Side-chain swaps in a nanobody against dynein light chain

The target is dynein light chain from Oligohymenophorea: MNHEPEVKATDMEEDMIKRVKEIAINAVKEYKQEKQIAHYIKYEFDKIDGYGWNCIVGRNFGSHIIHQTKKYIFFKINELCLLLWKA

The starting nanobody, numbered sequentially along its chain, is: QWQLVESGGGLVQAGGSLRLSCTASGFTVSRHVMGWYRQTAGNEREWVAFIYTSGFAFYADSVKGRFTISRDNAKNTVYLQMNSLKPEDTAVYYCAADDHSDEPPTQYWGQGTPVTVSS

Computed backbone of the complex, before any changes:
């Protein structure tokens, strides 16, 4: 089973979506715990796009958040749901 | 323990090229996120390029199309090929490695290699 991310909702540009996918693939290959995956993704995005990113990783959750324009994505890798945004 | 040693900096005319090298000891470069940053006097370090364990690379907008990050796993070395150099590329260039076994990750840095691009 590959780790191909499936985008469910986003306002990001294609270049940023590609970065999300590649960083998330690296995260799930390195870590199995949801907290560690979320921390890896947030840290890597703070590095490339400045402080203020947030990430939730889980199998079943609701969310309602405020985000900067073009800095929101909700996607899945297998059964994991991943929400990434910059407030 | 973890050490990074940069080399390859120097003085070059605008439009020229340089290749920076970063040789690691104490860890394997292919198993970590490796990167190049640069810093001018009085400013914070800014990222330039990263290469991920998968081999995928990201570049700052200011260097896209001119710089290429790569690695040679047999030599445990990461490179930054810098082409079409501009005076604004003048900086001290640092190699960095992230140790994600820590939370937050620990970053390791080399001592830096200066690059001067003259007009």
């Amino acid at each position: 089973m590959n780790h191909e991310p499936e985008v469910k909702a986003t306002d990001m540009e294609e270049d940023m979506i590609k970065r999300v996918k590649e960083i998330a693939i690296n995260a799930v290959k390195e870590y199995k715990q949801e907290k560690q995956i979320a921390h890896y993704i947030k840290y890597e995005f703070d590095k490339i796009d400045g402080y203020g990113w947030n990430c939730i990783v889980g199998r079943n959750f609701g969310s309602h958040i405020i985000h900067q324009t073009k800095k929101y994505i909700f996607f899945k890798i297998n059964e994991l749901c991943l929400l990434l945004w910059k407030a | 323990q973890w050490q990074l040693v940069e080399s390859g900096g120097g003085l070059v005319q605008a439009g020229g090229s340089l290749r920076l090298s970063c040789t690691a000891s104490g860890f394997t470069v292919s198993r970590h996120v490796m990167g190049w940053y640069r810093q001018t006097a009085g400013n914070e370090r800014e990222w330039v390029a990263f290469i991920y364990t998968s081999g995928f690379a990201f570049y700052a907008d200011s260097v896209k199309g001119r710089f290429t990050i790569s690695r040679d796993n047999a030599k445990n070395t990461v490179y930054l090929q810098m082409n079409s150099l501009k005076p604004e590329d003048t900086a001290v260039y640092y190699c960095a490695a992230d140790d994600h076994s820590d939370e937050p990750p620990t970053q390791y840095w080399g001592q830096g290699t200066p690059v001067t691009v003259s007009s």

All structures here are modelled and all binding outcomes are predictions drawn from them, not measurements.

The first trial swaps E103T in the binder's CDR3, and predicted binding is unchanged. Glutamate rests against the target's H39, and the shorter, neutral threonine does the same, so this contact seems not to need a negative charge. The starting design remains the incumbent, the one on which the next swaps are made.

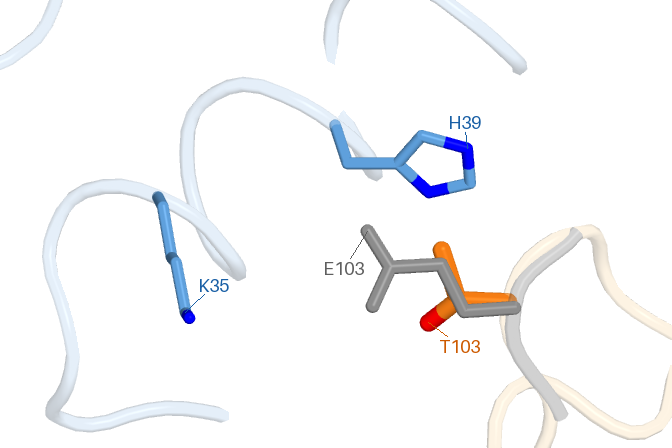
E103T beside target K35 and H39, with the old side chain gray, the new one orange and target residues blue. Here and below, any dashes link polar atoms that lie close in one sampled model; a bond that most other predictions lack is treated as absent in the text.

Trial 2 combines S54R and F56M in CDR2 with P104N in CDR3, and computed binding goes down sharply. In the incumbent, F56 lies against target E22, while S54 and P104 only graze target N26 and H39, respectively. The variant has no reliable placement on the target, and the loss cannot be assigned to any one swap. None is kept.

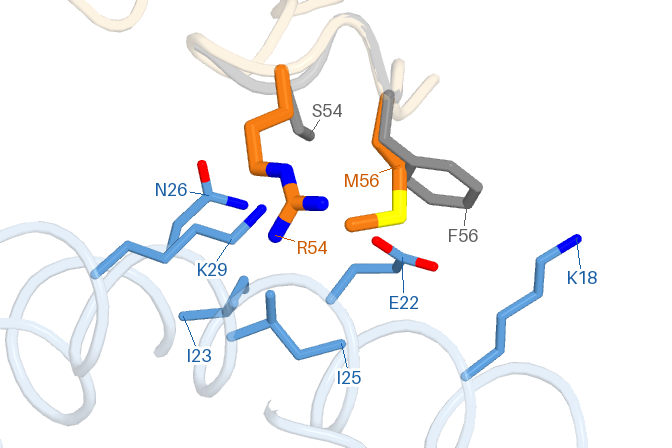
F56M and S54R laid onto the earlier design's pose, with target K18, E22, I23, I25, N26 and K29.

With V33F in CDR1, the modelled interface deteriorates badly. The small valine sits just within reach of the target's Y40, E44 and K47, and with phenylalanine no convincing complex emerges. A bulky ring probably lacks room so close to this helical surface, and valine stays.

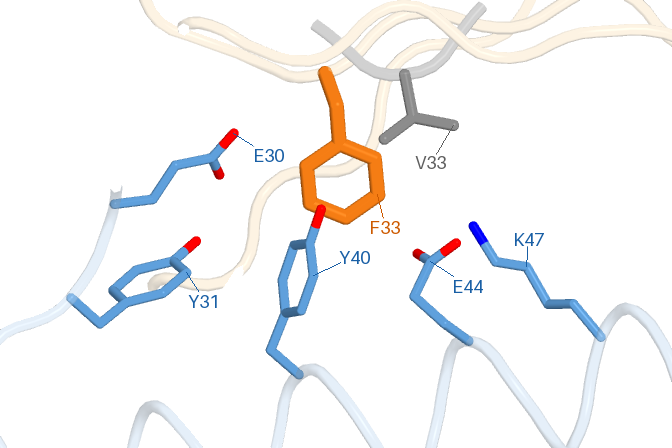
V33F with target E30, Y31, Y40, E44 and K47.

Trial 4 makes F50Y in CDR2 along with D98E and S101G in CDR3, and is predicted to weaken binding greatly. Beforehand, F50 touches target K47 and I48, D98 forms a salt bridge with that same lysine, and S101 has no steady partner. An added hydroxyl or a longer acid could upset the fit around the lysine, but the variant's position is too uncertain to tell. The incumbent stands.

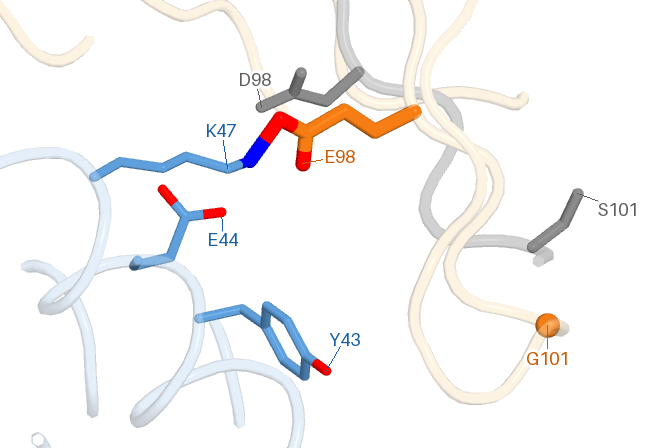
D98E and S101G with target Y43, E44 and K47.

Next comes Y52H in CDR2, and predicted binding is much reduced. Tyrosine lies against the target's I23, N26 and E44 and hydrogen bonds to E44. Histidine is also aromatic and polar, but is probably too short to do both jobs. The variant finds no dependable pose and is dropped.

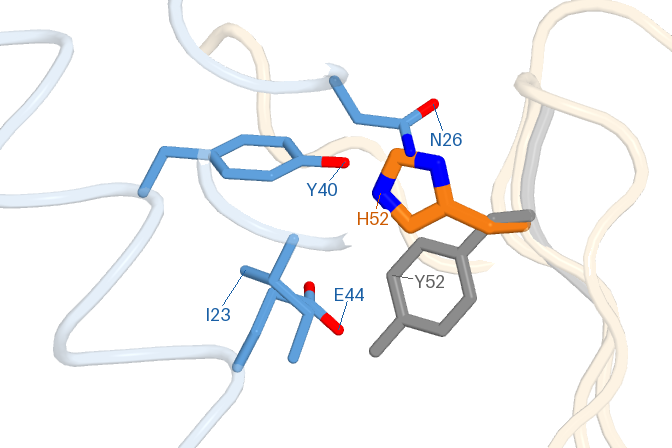
Y52H laid onto the earlier design's pose, with target I23, N26, Y40 and E44.

Trial 6 swaps F58V in CDR2, and computed binding goes up sharply. Phenylalanine contacts target R19 and I23, whereas valine keeps only R19. Nearby, the binder's F56 gains contact with R19, and its Y52 loses contact with target N26. The contacts alone do not explain so large a gain, though a smaller hydrophobic group may let CDR2 settle more comfortably against the helix. This variant becomes the incumbent.

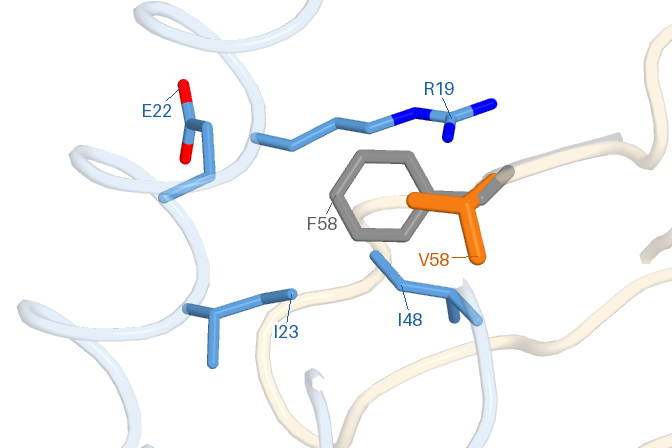
F58V with target R19, E22, I23 and I48.

With T53P, also in CDR2, the modelled interface improves. Threonine's hydrogen bond to target N26 goes, and proline only brushes N26 and Y40. Elsewhere, binder Y52 regains target N26 and the backbone of binder S101 bonds to Y31 in a target loop, while binder W47 loses its hydrogen bond to target I48 and binder E103 leaves target H39. Proline restricts the backbone, so the benefit may lie in loop shape. P53 joins V58 in the incumbent.

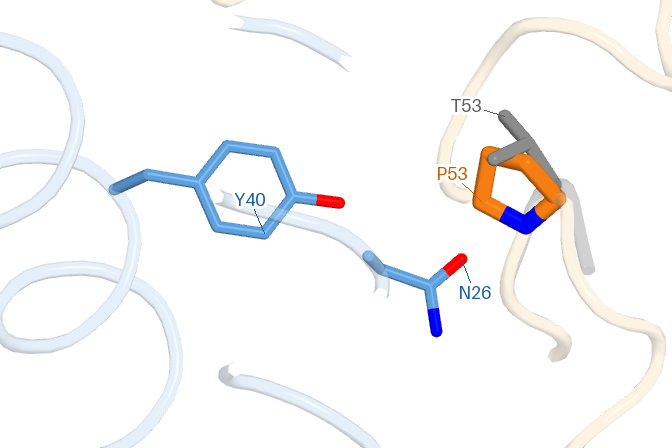
T53P with target N26 and Y40.

Trial 8 places a swap in each CDR, R31N, Y59T and D102G, and predicted binding stays about level. The old residues only skim target E30, R19 and H39, respectively. Afterwards N31 and G102 have no steady partner, T59 bonds to R19 through its backbone, and binder S101 loses its bond to target Y31. These side chains appear peripheral, although opposing effects could cancel. The swaps are not carried forward.

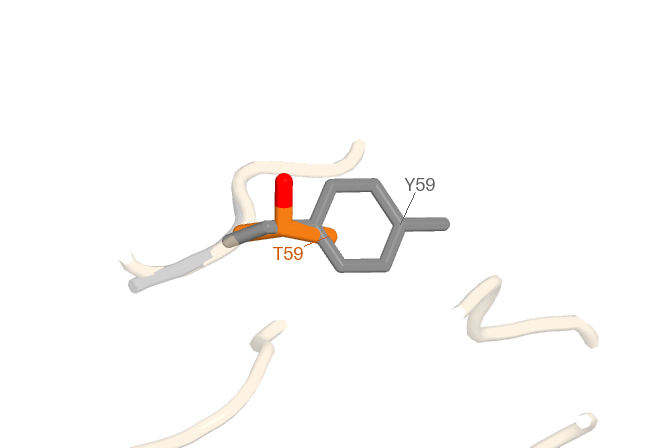
Y59T, with no target residue close enough to be drawn.

The CDR2 swap Y52N is predicted to weaken binding severely. Asparagine can form hydrogen bonds, but it lacks the broad ring that tyrosine sets against target I23, N26 and E44, and the bound arrangement becomes uncertain. Polarity alone appears insufficient here, and tyrosine stays.

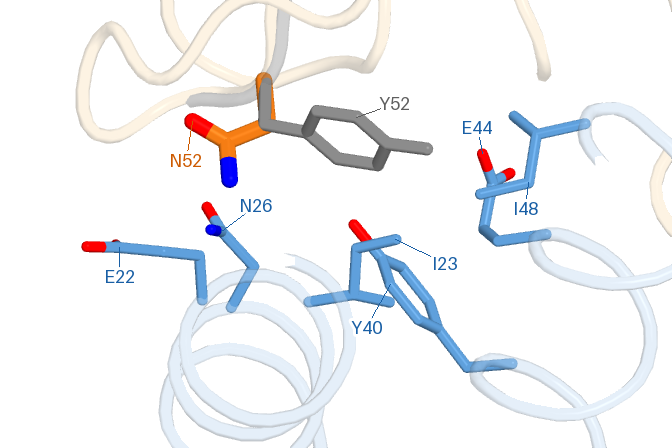
Y52N laid onto the earlier design's pose, with target E22, I23, N26, Y40, E44 and I48.

Trial 10 makes Y52L, and computed binding drops steeply. Leucine offers hydrophobic bulk but cannot make the side-chain hydrogen bond to target E44, and this variant too is discarded without a settled pose. Together, the three replacements suggest that the site needs tyrosine's combination of a flat ring and a far-reaching hydroxyl.

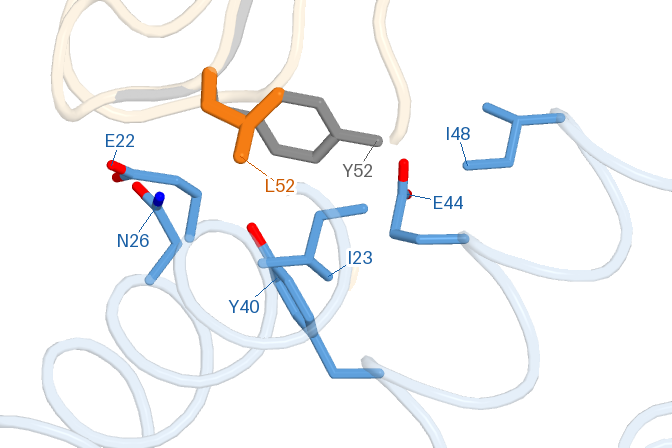
Y52L laid onto the earlier design's pose, with target E22, I23, N26, Y40, E44 and I48.

When V33Y in CDR1, S54T in CDR2 and D98Q in CDR3 come together, predicted binding is greatly reduced. In the incumbent, V33 rests on target E44, S54 hydrogen bonds to target N26, and D98 pairs with target K47. The new contacts cannot be read reliably. A ring at position 33 recalls V33F, and glutamine removes the salt bridge's charge, so both are suspects, but the trial does not separate the three swaps. The set is dropped.

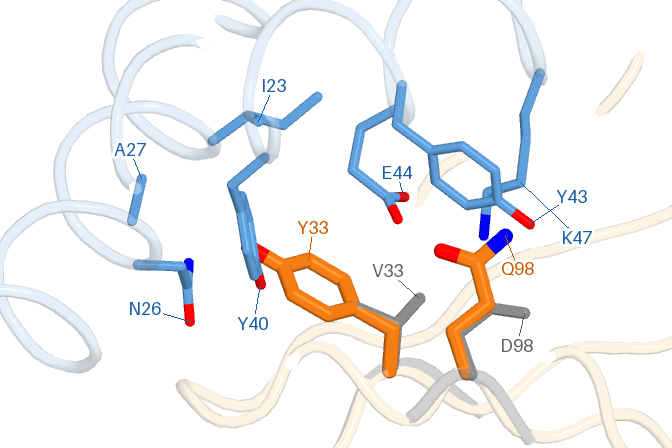
D98Q and V33Y laid onto the earlier design's pose, with target I23, N26, A27, Y40, Y43, E44 and K47.

Trial 12 swaps F56K in CDR2, and the modelled interface deteriorates greatly. The incumbent's phenylalanine spreads across target K18, R19 and E22, charged residues whose carbon stems can support a ring. Lysine could in principle pair with E22, yet no credible complex results. It gives up the flat surface and may be repelled by K18 and R19. F56 is retained.

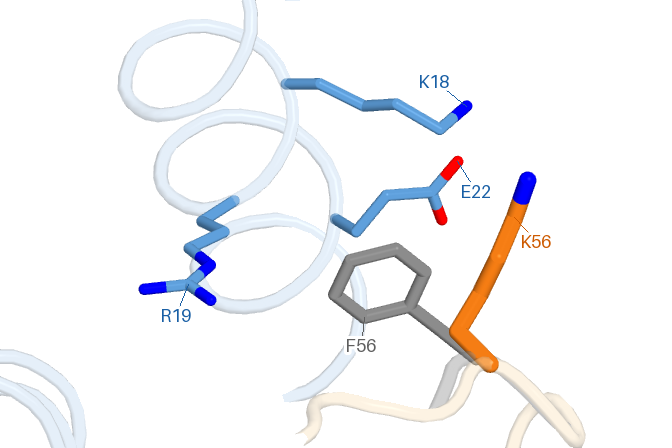
F56K laid onto the earlier design's pose, with target K18, R19 and E22.

With S54N in CDR2, computed binding goes far down. Serine hydrogen bonds to target N26 through both its backbone and its side chain, whereas the asparagine variant cannot be placed with confidence. The longer amide probably fails to match the geometry of a short hydroxyl, and the swap is set aside.

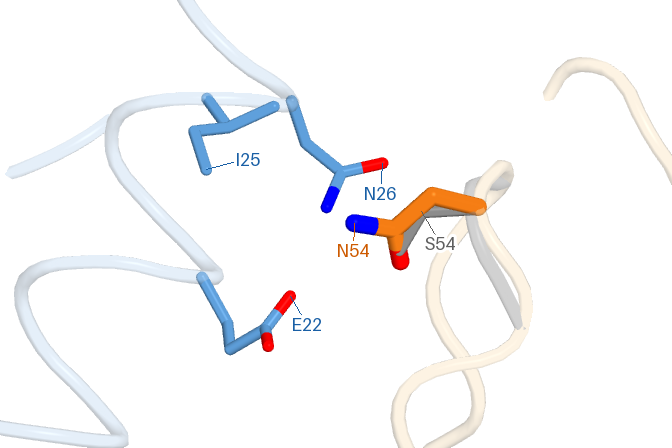
S54N laid onto the earlier design's pose, with target E22, I25 and N26.

Trial 14 makes S54R on its own, and predicted binding is strongly reduced. Arginine forms a salt bridge with target E22 and lies along I25, N26 and K29, but the hydrogen bonds to N26 disappear. Binder Y52 also loses N26, and binder S101 its bond to target Y31. The new salt bridge apparently cannot repay the loss of a close polar fit, so the incumbent holds.

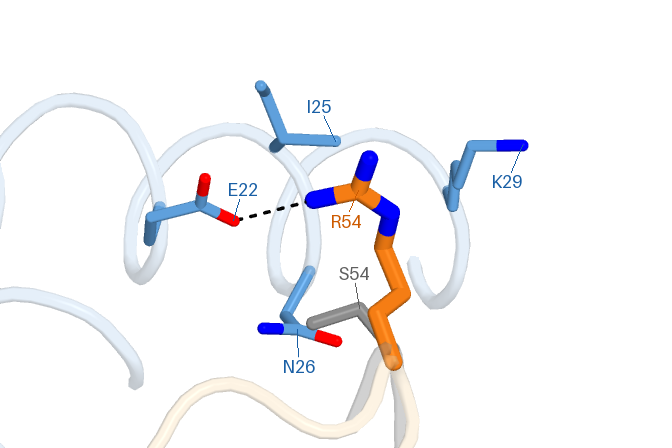
S54R with target E22, I25, N26 and K29.

The CDR2 swap V58T is predicted to weaken binding by a wide margin. Threonine has nearly valine's shape, with a hydroxyl replacing a methyl, yet it scarcely reaches target R19. Binder F56 loses target K18, and binder S101 its bond to target Y31. Gains by the binder's V33, W47 and E103, with target Y40, I48 and H39 respectively, do not compensate. Position 58 seems to need a nonpolar group, and the swap is not kept.

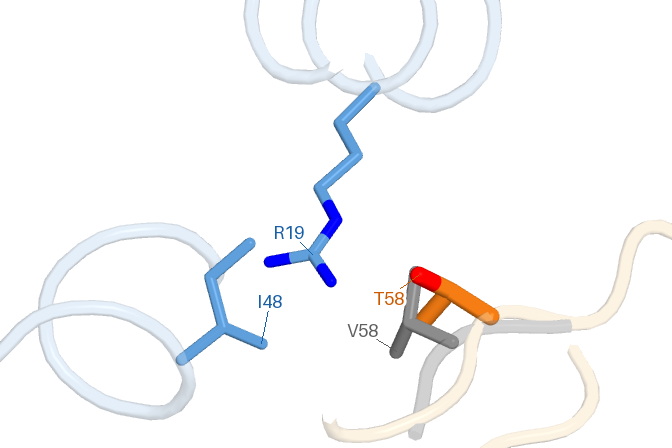
V58T with target R19 and I48.

Trial 16 swaps D98N in CDR3, and computed binding falls heavily. Aspartate forms a salt bridge with target K47 while sitting near the like charge of target E44. Asparagine keeps the size and removes the charge, leaving no well-defined complex. The attraction to K47 probably outweighs any repulsion from E44, and aspartate stays.

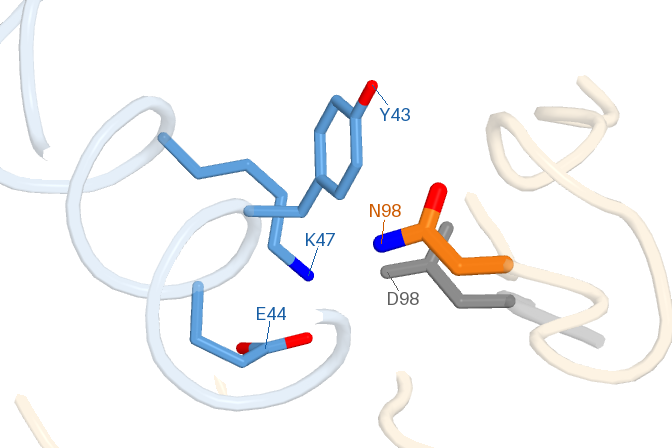
D98N with target Y43, E44 and K47.

With F56H in CDR2, the modelled interface deteriorates markedly. Histidine keeps contact with target E22 but loses K18 and R19. Farther away, binder H100 stops resting on target Y31 and E44, binder S101 loses its bond to Y31, and binder D61 nears the like charge of target D15. New contacts from the binder's W47 and Y52 do not offset this. As with lysine, the loss suggests a need for a larger nonpolar face, and F56 remains.

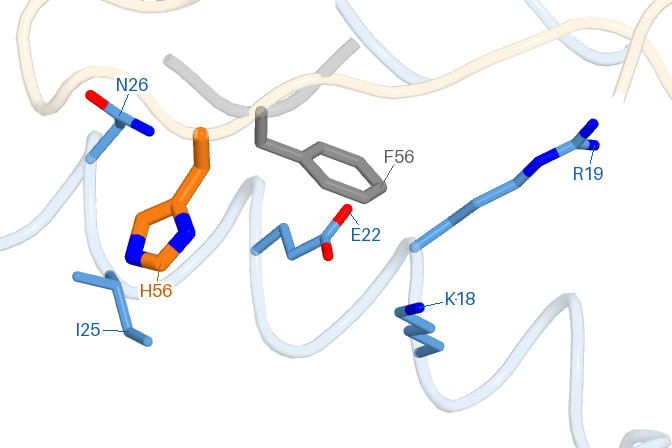
F56H with target K18, R19, E22, I25 and N26.

Trial 18 combines F50I, S54T and V58I in CDR2, and predicted binding is improved. I50 keeps target K47 but gives up I48, which I58 now reaches while still touching target R19. T54 preserves serine's hydrogen bonds to target N26 and adds packing against N26 and K29. The binder's framework W47 also regains its bond to the backbone of I48. These branched side chains may fill the space better, though none can be credited alone. All three are kept.

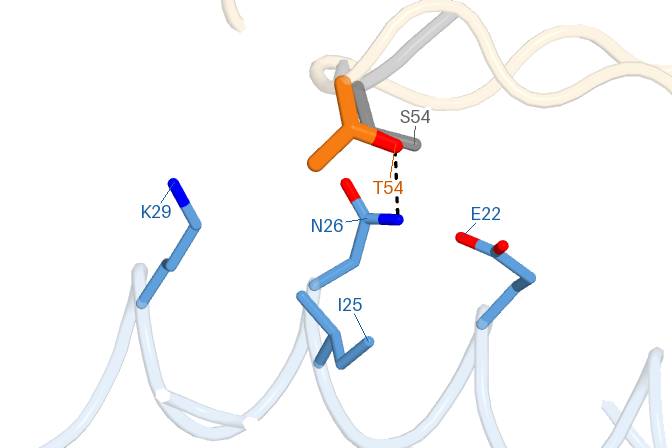
S54T with target E22, I25, N26 and K29.

This variant is the best of the series, with predicted binding far above that of the start. It differs from the starting design by F50I, T53P, S54T and F58I: QWQLVESGGGLVQAGGSLRLSCTASGFTVSRHVMGWYRQTAGNEREWVAIIYPTGFAIYADSVKGRFTISRDNAKNTVYLQMNSLKPEDTAVYYCAADDHSDEPPTQYWGQGTPVTVSS

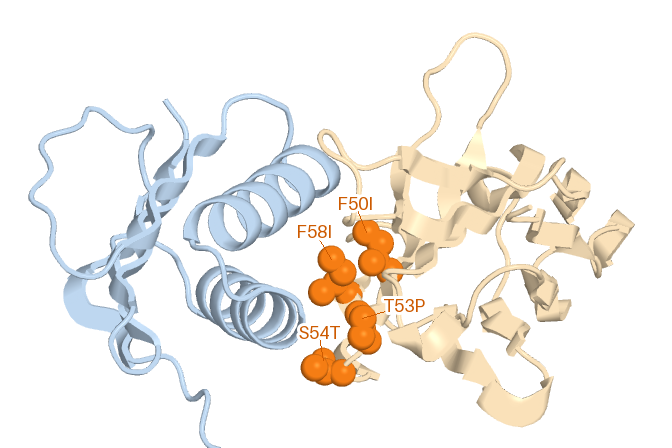
The whole final complex, with the target pale blue, the binder pale orange and the side chains that differ from the start as orange spheres.

The predictions favor a binder whose CDR2 fits closely against the target's helices. They favor tyrosine at binder position 52, spanning target I23, N26 and E44, and phenylalanine at 56, covering target K18, R19 and E22. Position 58 does best with valine or isoleucine beside R19, and position 54 with a small hydroxyl side chain bonded to N26. Proline is preferred to threonine at 53, and isoleucine at 50 is accommodated alongside T54 and I58.

Outside CDR2, the predictions favor a compact valine at 33 and a negatively charged aspartate at 98, facing target K47. Binder W47 on target I48, H100 on target Y31, Y40, Y43 and E44, and P105 on target H39 and Y43 also carry the modelled interface, though no trial varies them. Binder positions 31, 59, 102 and 103 appear more tolerant. The changes to avoid are an aromatic ring at 33, a shorter side chain at 52, an amide or arginine at 54, polar replacements at 56 or 58, a bulky ring at 58, and loss of the charge at 98.